Interviewer: The target is a bacterial SOS response associated peptidase (SRAP): MCGGIEYQGEKIYFPNPQARLPVRLRSGDVTWVTWGNRKQEANSNFPNGGWARLNSIYAGKWKPWHPRPVLIAADQFMEKDRDGQSHWIPLDSSMVIQGLLAERKNTQRVYVVTINTPPEYAWIHDRWPRLVRLKQ

The starting nanobody, numbered sequentially along its chain, is: QVQLQESGGGLVQAGGSLRLSCVASGRTVSDYITVWFRQAPGKERKFVAAIERDNIEYAESVKGRFTISRDNAKNTVHLQMNSLKPEDTAVYYCHSFDLDTLSGYWGKGTQVTVSS

The two are predicted to dock like this:
């Protein structure tokens, strides 16, 4: 699974406690939102983990959290292979990561939307962040 | 208004094949996510396959046997079902999902029955 991003020269590693991601709103403004819900937080208001499989979204499994699609700004993202080696994948300036914003009791968490890895990268990992090309 | 019409269901012997079609009106299939679900009697509706841009996903139970494809000229998504098993028996639903609104439209479904 996507384990980190780089934004404006800063690497953000998702295992770090309280990691926050730069979420791009429809206005174009960036707001920082806590990544996911770590099991050790013991927070029953949100799904455990930090990734949302695209098919779970299709299936309506996120409805209890009033989900909203958001974009995560990133210059690169990181995946680990089976040997634990980190691979940093650059994004061109027109690309962003698809996020899902979950809301409960006036708090929000952002999850990275994942898909099957494209064939050219399948040797790294079997899941990949869903990438979105920005329109004019 | 958006409408989806499934076709191609029927009765087939185990090991046989069927090709389902989902024809959309009121929206362009290539701009949205098309998902096939199925529902066996007394069971919850379950994911089968989805196509979105260049991304295709399958439920594990159908990988290697089912193929989803899109015909943009006919505004149609197909599900080719090969090596059918009795456990594939279900009503198959086409669902057109908009990730921007997290909502979608359902077809009325088509019955697939696989006899042993």
């Amino acid at each position: 699974m996507c384990g980190g991003i780089e934004y404006q020269g800063e690497k953000i590693y998702f295992p770090n406690p309280q990691a926050r991601l730069p979420v791009r709103l429809r206005s174009g403004d960036v707001t920082w939102v806590t990544w996911g819900n770590r099991k050790q937080e013991a927070n029953s208001n949100f799904p455990n983990g930090g990734w949302a499989r695209l098919n779970s979204i299709y299936a309506g499994k996120w409805k209890p959290w009033h989900p909203r699609p958001v974009l995560i700004a990133a210059d690169q993202f990181m995946e680990k292979d089976r040997d634990g080696q980190s691979h940093w994948i650059p994004l061109d300036s027109s690309m962003v990561i698809q996020g899902l914003l979950a809301e409960r009791k006036n708090t929000q968490r952002v999850y990275v939307v994942t898909i099957n890895t494209p064939p050219e990268y399948a040797w790294i990992h079997d899941r990949w962040p869903r990438l979105v090309r920005l329109k004019q | 208004q958006v409408q989806l019409q499934e076709s191609g269901g029927g009765l087939v012997q185990a090991g046989g094949s069927l090709r389902l079609s989902c024809v959309a009106s009121g929206r362009t299939v290539s701009d949205y996510i098309t998902v096939w679900f199925r529902q066996a009697p007394g069971k919850e509706r379950k994911f089968v396959a989805a196509i979105e841009r260049d991304n295709i996903e399958y439920a594990e139970s159908v990988k290697g046997r089912f193929t989803i494809s899109r015909d943009n000229a006919k505004n149609t998504v197909h599900l080719q079902m090969n090596s059918l098993k009795p456990e594939d028996t279900a009503v198959y639903y086409c669902h057109s999902f908009d990730l921007d609104t997290l909502s979608g439209y359902w077809g009325k479904g088509t019955q697939v029955t696989v006899s042993s």

Designer: Every structure and outcome discussed here is a computed prediction, not a measurement.

Interviewer: The first variant is V35L/L99D/L102E. What happens?

Designer: The predicted effect is strongly negative. In the starting design, V35 in CDR1 rests against target Y58. In CDR3, L99 touches target L54, Q98 and R130, while L102 lies over target P67, R68, P69 and L100. The variant has no reliable pose. Putting charges into two greasy contacts is probably costly, but the three mutations cannot be judged separately here.

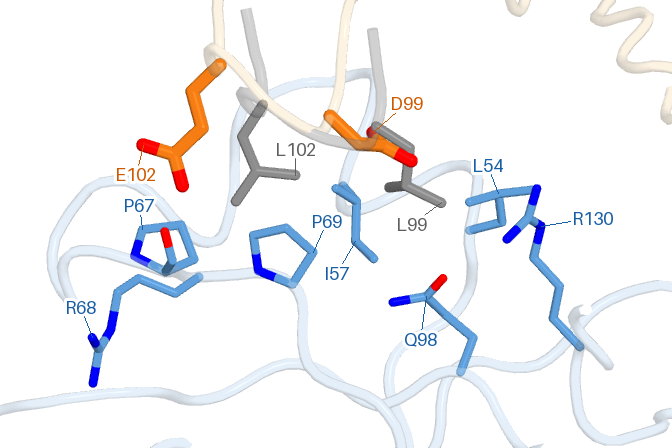
L99D and L102E laid onto the earlier pose near target L54, P69 and R130, with old side chains gray, new ones orange and target residues blue. Each close-up shows one of several predicted models, with close polar atoms joined by dashes; the description keeps to bonds found in a majority of the models.

Interviewer: What about I56T, in CDR2?

Designer: The predicted effect is neutral, and the starting design remains the baseline. Both residues hydrogen-bond to target N116 through their own backbone, which may be why the side chain matters little.

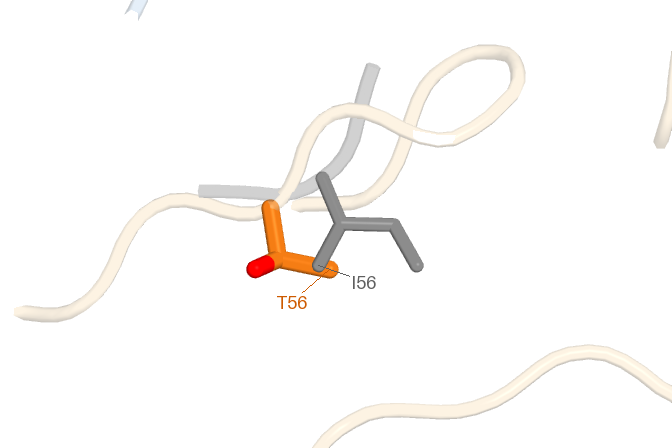
I56T, with no target residue close enough to be drawn.

Interviewer: And its neighbor, with E57I?

Designer: That variant is predicted to bind more weakly. The binder's E57 leans on target N116 and forms a salt bridge with target R127. Isoleucine cannot pair with an arginine, and no dependable pose emerges, so the charge seems to count.

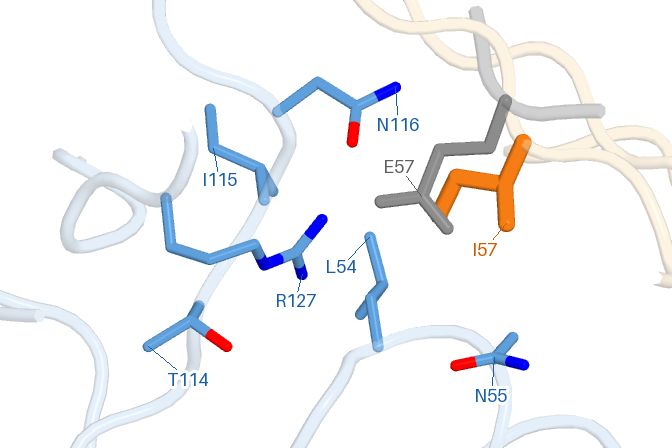
E57I with target I115, N116 and R127.

Interviewer: What does L99N do by itself?

Designer: Its predicted effect is negative. The leucine lies against target L54, Q98 and R130, whereas with asparagine the binder cannot be placed with confidence. Even long polar residues such as arginine offer carbon stems to pack against, and a short amide probably covers them poorly.

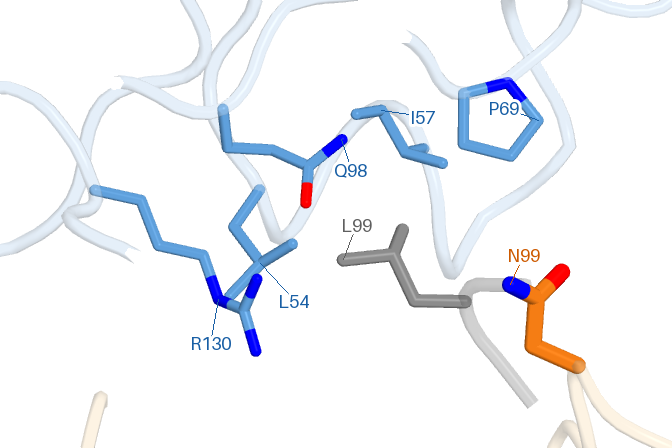
L99N laid onto the earlier pose, with target L54, Q98 and R130.

Interviewer: How does I33S fare, in CDR1?

Designer: It is predicted to bind more tightly and becomes the baseline. Isoleucine only presses against Y58, a tyrosine on a target helix. Serine keeps that contact and adds a hydrogen bond to it. Tyrosine has a polar hydroxyl as well as a ring, so a small polar partner plausibly suits it. The gain comes even though the binder's L99 loses touch with target Q98.

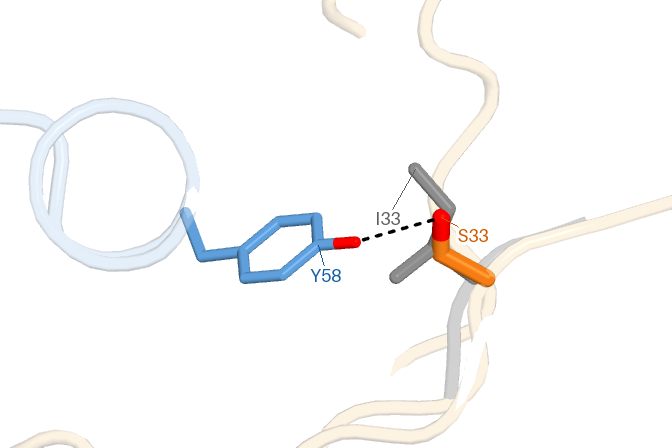
I33S beside target Y58.

Interviewer: Next is E52S/N55I/F97Y.

Designer: This one is predicted to bind much more weakly. In CDR2, E52 gives up its salt bridge to target R130, and serine only grazes target Y58. The binder's N55 touches target I115 and hydrogen-bonds to the backbone of N116; isoleucine touches I115 and R130 but lacks that bond. In CDR3, F97 contacts target I57 and Y58, while tyrosine keeps only Y58.

Binder E57 gains a hydrogen bond to target N116, but binder I56 loses its own. The lost polar links are a likely cause, though no single mutation can be blamed.

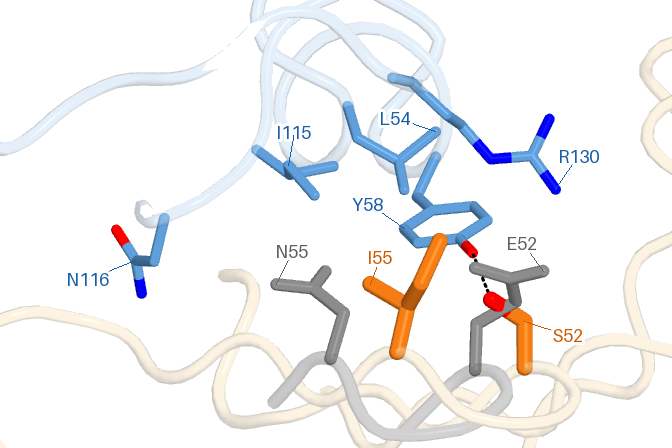
N55I and E52S with target Y58, I115, N116 and R130.

Interviewer: What if the only mutation is N55F?

Designer: The predicted effect is negative. Phenylalanine keeps the contact with target I115 and reaches target L54, but it cannot make asparagine's hydrogen bond to the N116 backbone. The neighboring binder I56 also loses its bond to N116. I infer that extra hydrophobic contact does not repay those two bonds.

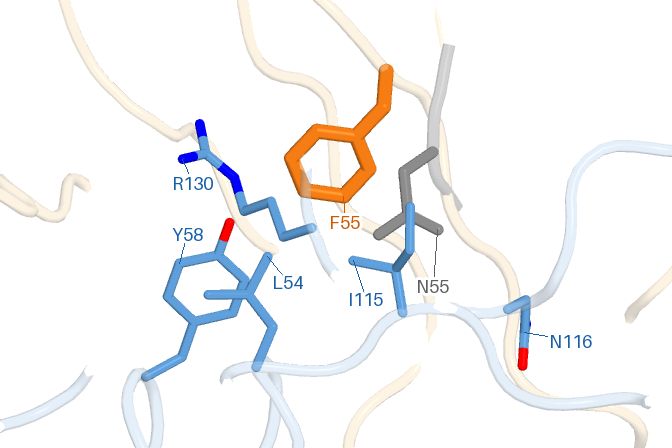
N55F with target L54, I115 and N116.

Interviewer: And E57N?

Designer: It is predicted to bind more weakly. In the baseline, E57 has a hydrogen bond to the target's N116 backbone and the salt bridge to R127. The shorter, neutral asparagine merely brushes target L54 and N116, and framework residue F37 loses contact with target A59. With the isoleucine result, this suggests the position needs an acid, and that polarity alone is insufficient.

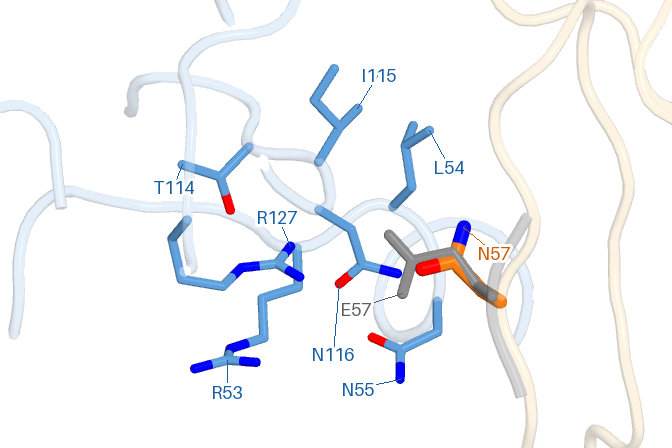
E57N with target L54, N116 and R127.

Interviewer: What comes of S33W?

Designer: A large negative effect is predicted. Serine's hydrogen bond and snug contact with target Y58 give way to a complex with no trustworthy pose. Tryptophan is probably too bulky for the space beside that tyrosine.

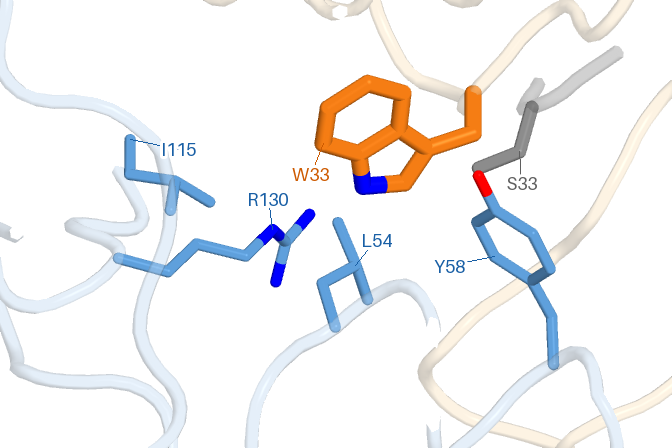
S33W with target L54, Y58 and R130.

Interviewer: And S33L?

Designer: Leucine, too, is predicted to bind far more weakly, again without a settled pose. It cannot offer serine's hydrogen bond to target Y58. The original isoleucine is the same size and does hold a pose, so shape may matter as well, although the contacts do not explain that difference.

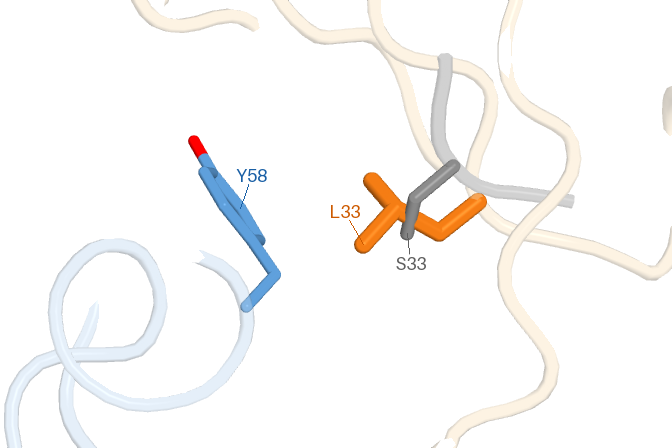
S33L beside target Y58.

Interviewer: What does E52D change?

Designer: The predicted effect is positive, and D52 joins S33 in the baseline. Aspartate preserves glutamate's salt bridge to target R130 and also settles against target L54. One carbon shorter, it may hold the same charge in a more compact fit.

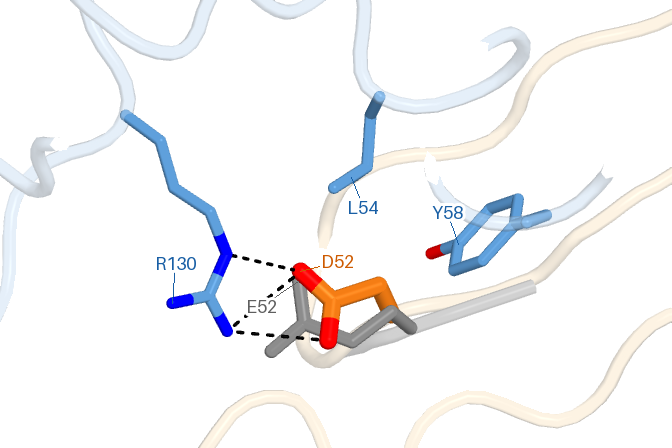
E52D with target L54, Y58 and R130.

Interviewer: Then R53Y, also in CDR2?

Designer: The variant is predicted to bind much more weakly. The binder's R53 sits close to the like charge of target R130, but it also hydrogen-bonds to the backbone of target L131. Tyrosine removes the charge, loses the bond and makes only glancing contact with R130. The bond appears to be worth more than relief from any repulsion.

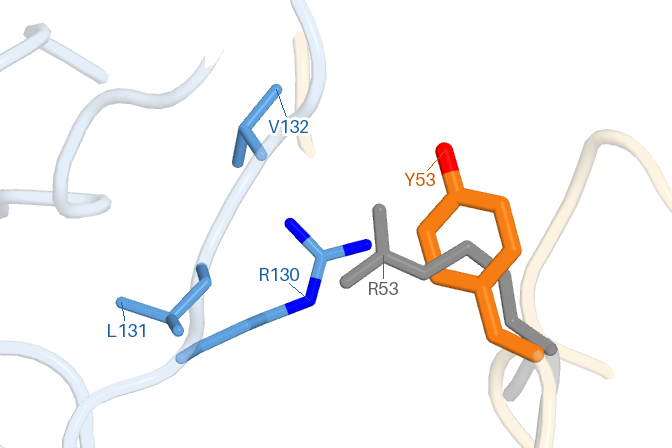
R53Y with target R130, L131 and V132.

Interviewer: How about N55K?

Designer: Its predicted effect is negative. Lysine abandons asparagine's contacts with target I115 and N116 and only skims L131. Other CDR2 contacts go too: D52 with target L54, R53 with the target's L131 backbone, and I56 with target N116. Binder L99 does pick up target Y58. The pattern suggests that asparagine helps seat the whole loop.

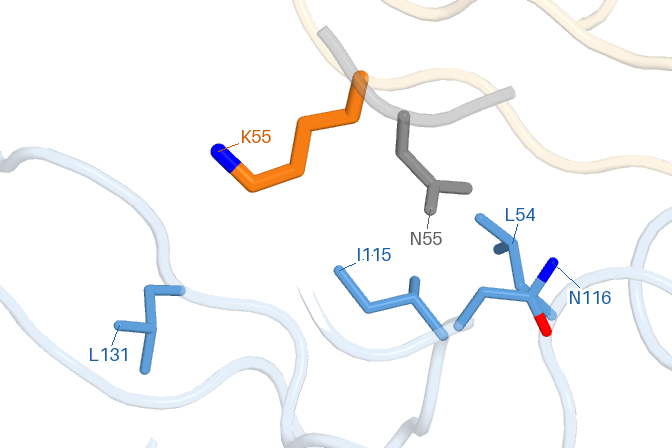
N55K with target I115, N116 and L131.

Interviewer: What is the result for L102F, in CDR3?

Designer: It is predicted to bind more tightly, so F102 is carried forward. Phenylalanine retains all of leucine's partners, target P67, R68, P69 and L100, and extends to target I57. Prolines and aliphatic side chains make a good surface for an aromatic ring, which probably covers this patch more fully.

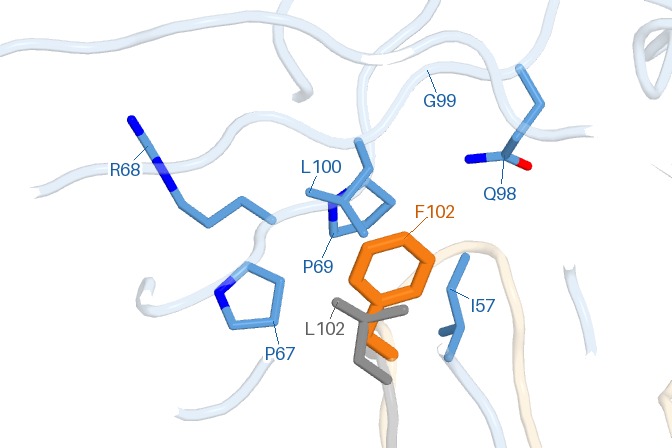
L102F with target I57, P67, R68, P69 and L100.

Interviewer: And I56T/H95M/D100S together?

Designer: The predicted effect is positive, and all three enter the baseline. T56 keeps the backbone hydrogen bond to target N116. In CDR3, H95 has no steady contact, whereas methionine reaches target Y58. Binder position 100 only grazes target P69, as either aspartate or serine. The new methionine contact is a plausible explanation, and I56T alone was neutral earlier, but neither H95M nor D100S is tested separately.

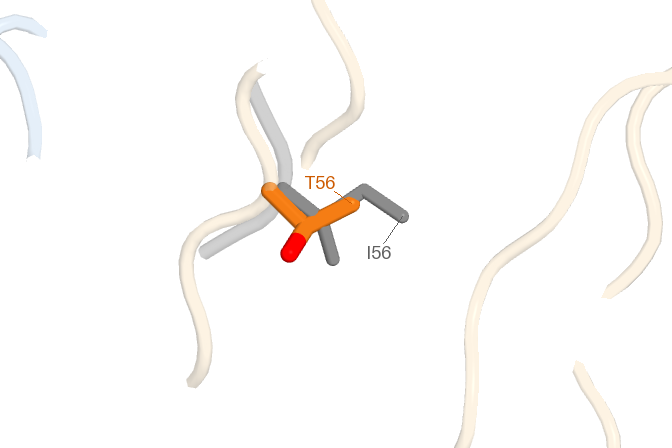
I56T, with no target residue near enough to be shown.

Interviewer: What about N55F/F97L/T101S?

Designer: That combination is predicted to bind far more weakly. F55 touches target L54, I115 and R130 but forfeits the hydrogen bond to N116. Binder T56 loses its bond to N116 too, and D52 leaves target L54. Leucine at 97 keeps target Y58 but no longer reaches I57, while position 101 stays marginal against target P69. Framework F47 gains a contact with target Y58. N55F is already unfavorable alone, and the smaller side chain at 97 may add to the loss.

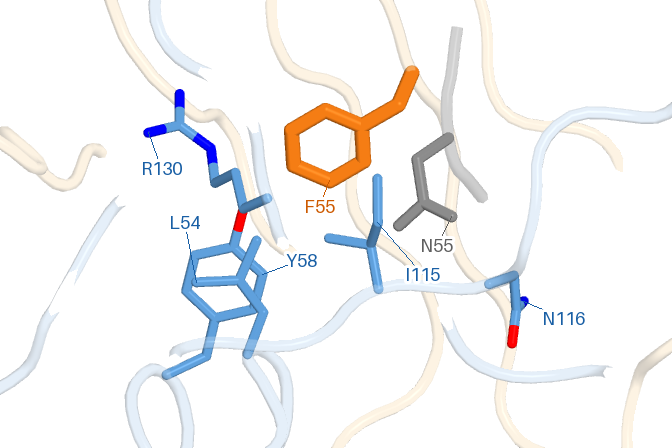
N55F with target L54, I115, N116 and R130.

Interviewer: How does V35F do?

Designer: The predicted effect is strongly negative. Valine touches only target Y58, and phenylalanine touches both Y58 and L54. However, binder F37 loses target A59, and binder A50 loses Y58. The larger ring probably props the surfaces apart, gaining one contact at its neighbors' expense.

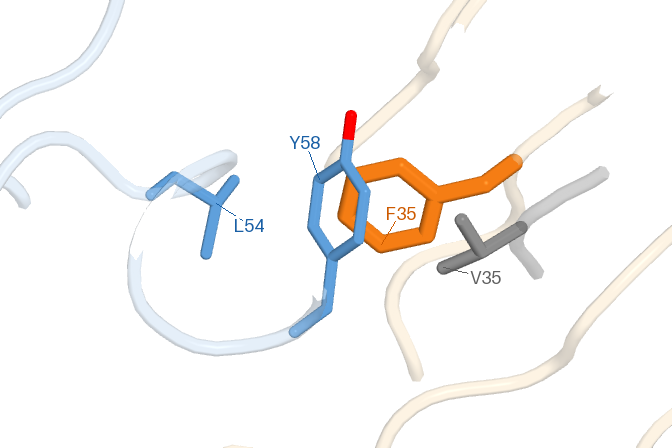
V35F with target L54 and Y58.

Interviewer: And N55H/S100L/F102R?

Designer: It is predicted to bind much more weakly, with no convincing pose. It replaces the asparagine that bonds to the target's N116 backbone, the serine at the edge of target P69, and the ring covering the proline patch. Arginine would bring a positive charge onto a largely nonpolar surface beside target R68. That could be costly, but the individual contributions remain unresolved.

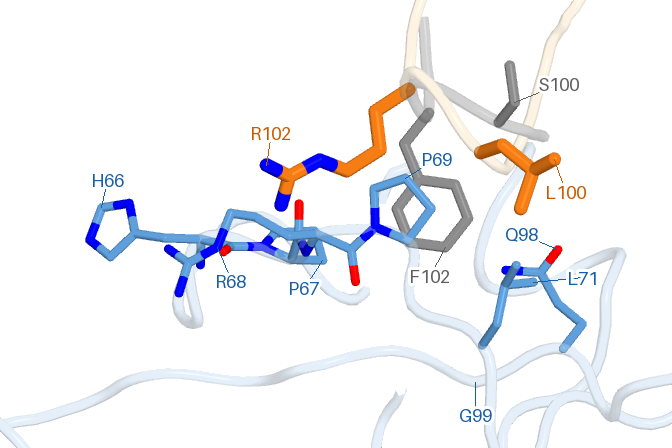
F102R and S100L laid onto the earlier pose, with target P67, R68 and P69.

Interviewer: Which design comes out best overall?

Designer: The one carrying I33S/E52D/I56T/H95M/D100S/L102F. It is predicted to bind far more tightly than the starting design, and its modelled interface is confident.

Its sequence is: QVQLQESGGGLVQAGGSLRLSCVASGRTVSDYSTVWFRQAPGKERKFVAAIDRDNTEYAESVKGRFTISRDNAKNTVHLQMNSLKPEDTAVYYCMSFDLSTFSGYWGKGTQVTVSS

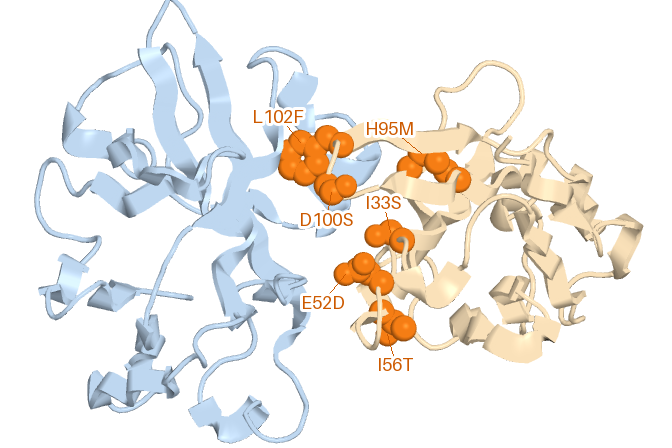
The whole final complex, with the target pale blue, the binder pale orange and side chains that differ from the start as orange spheres.

Interviewer: So what does this target want from a binder?

Designer: The predictions favor a close fit around target Y58, which is surrounded by binder S33, V35, F37, A50, M95 and F97, with F47 nearby on target N55. Position 33 does best small and able to hydrogen-bond, and position 35 does better with valine than with a ring.

In CDR2, they favor specific polar partners: aspartate at 52 for target R130, glutamate at 57 for target R127, and asparagine at 55 for the target's N116 backbone. Arginine at 53 is worth keeping, although its bond to target L131 is not a steady feature of the final model. Position 56 works through its backbone and accepts isoleucine or threonine.

In CDR3, they favor hydrophobic side chains: leucine at 99 against target L54 and R130, and phenylalanine at 102 over target I57, P67, R68, P69 and L100. They argue against adding bulk at 33 or 35, neutralizing the acids, trading the hydrogen bonds at 53 and 55 for larger contact surfaces, and putting polar or charged groups at 99 or, less certainly, at 102.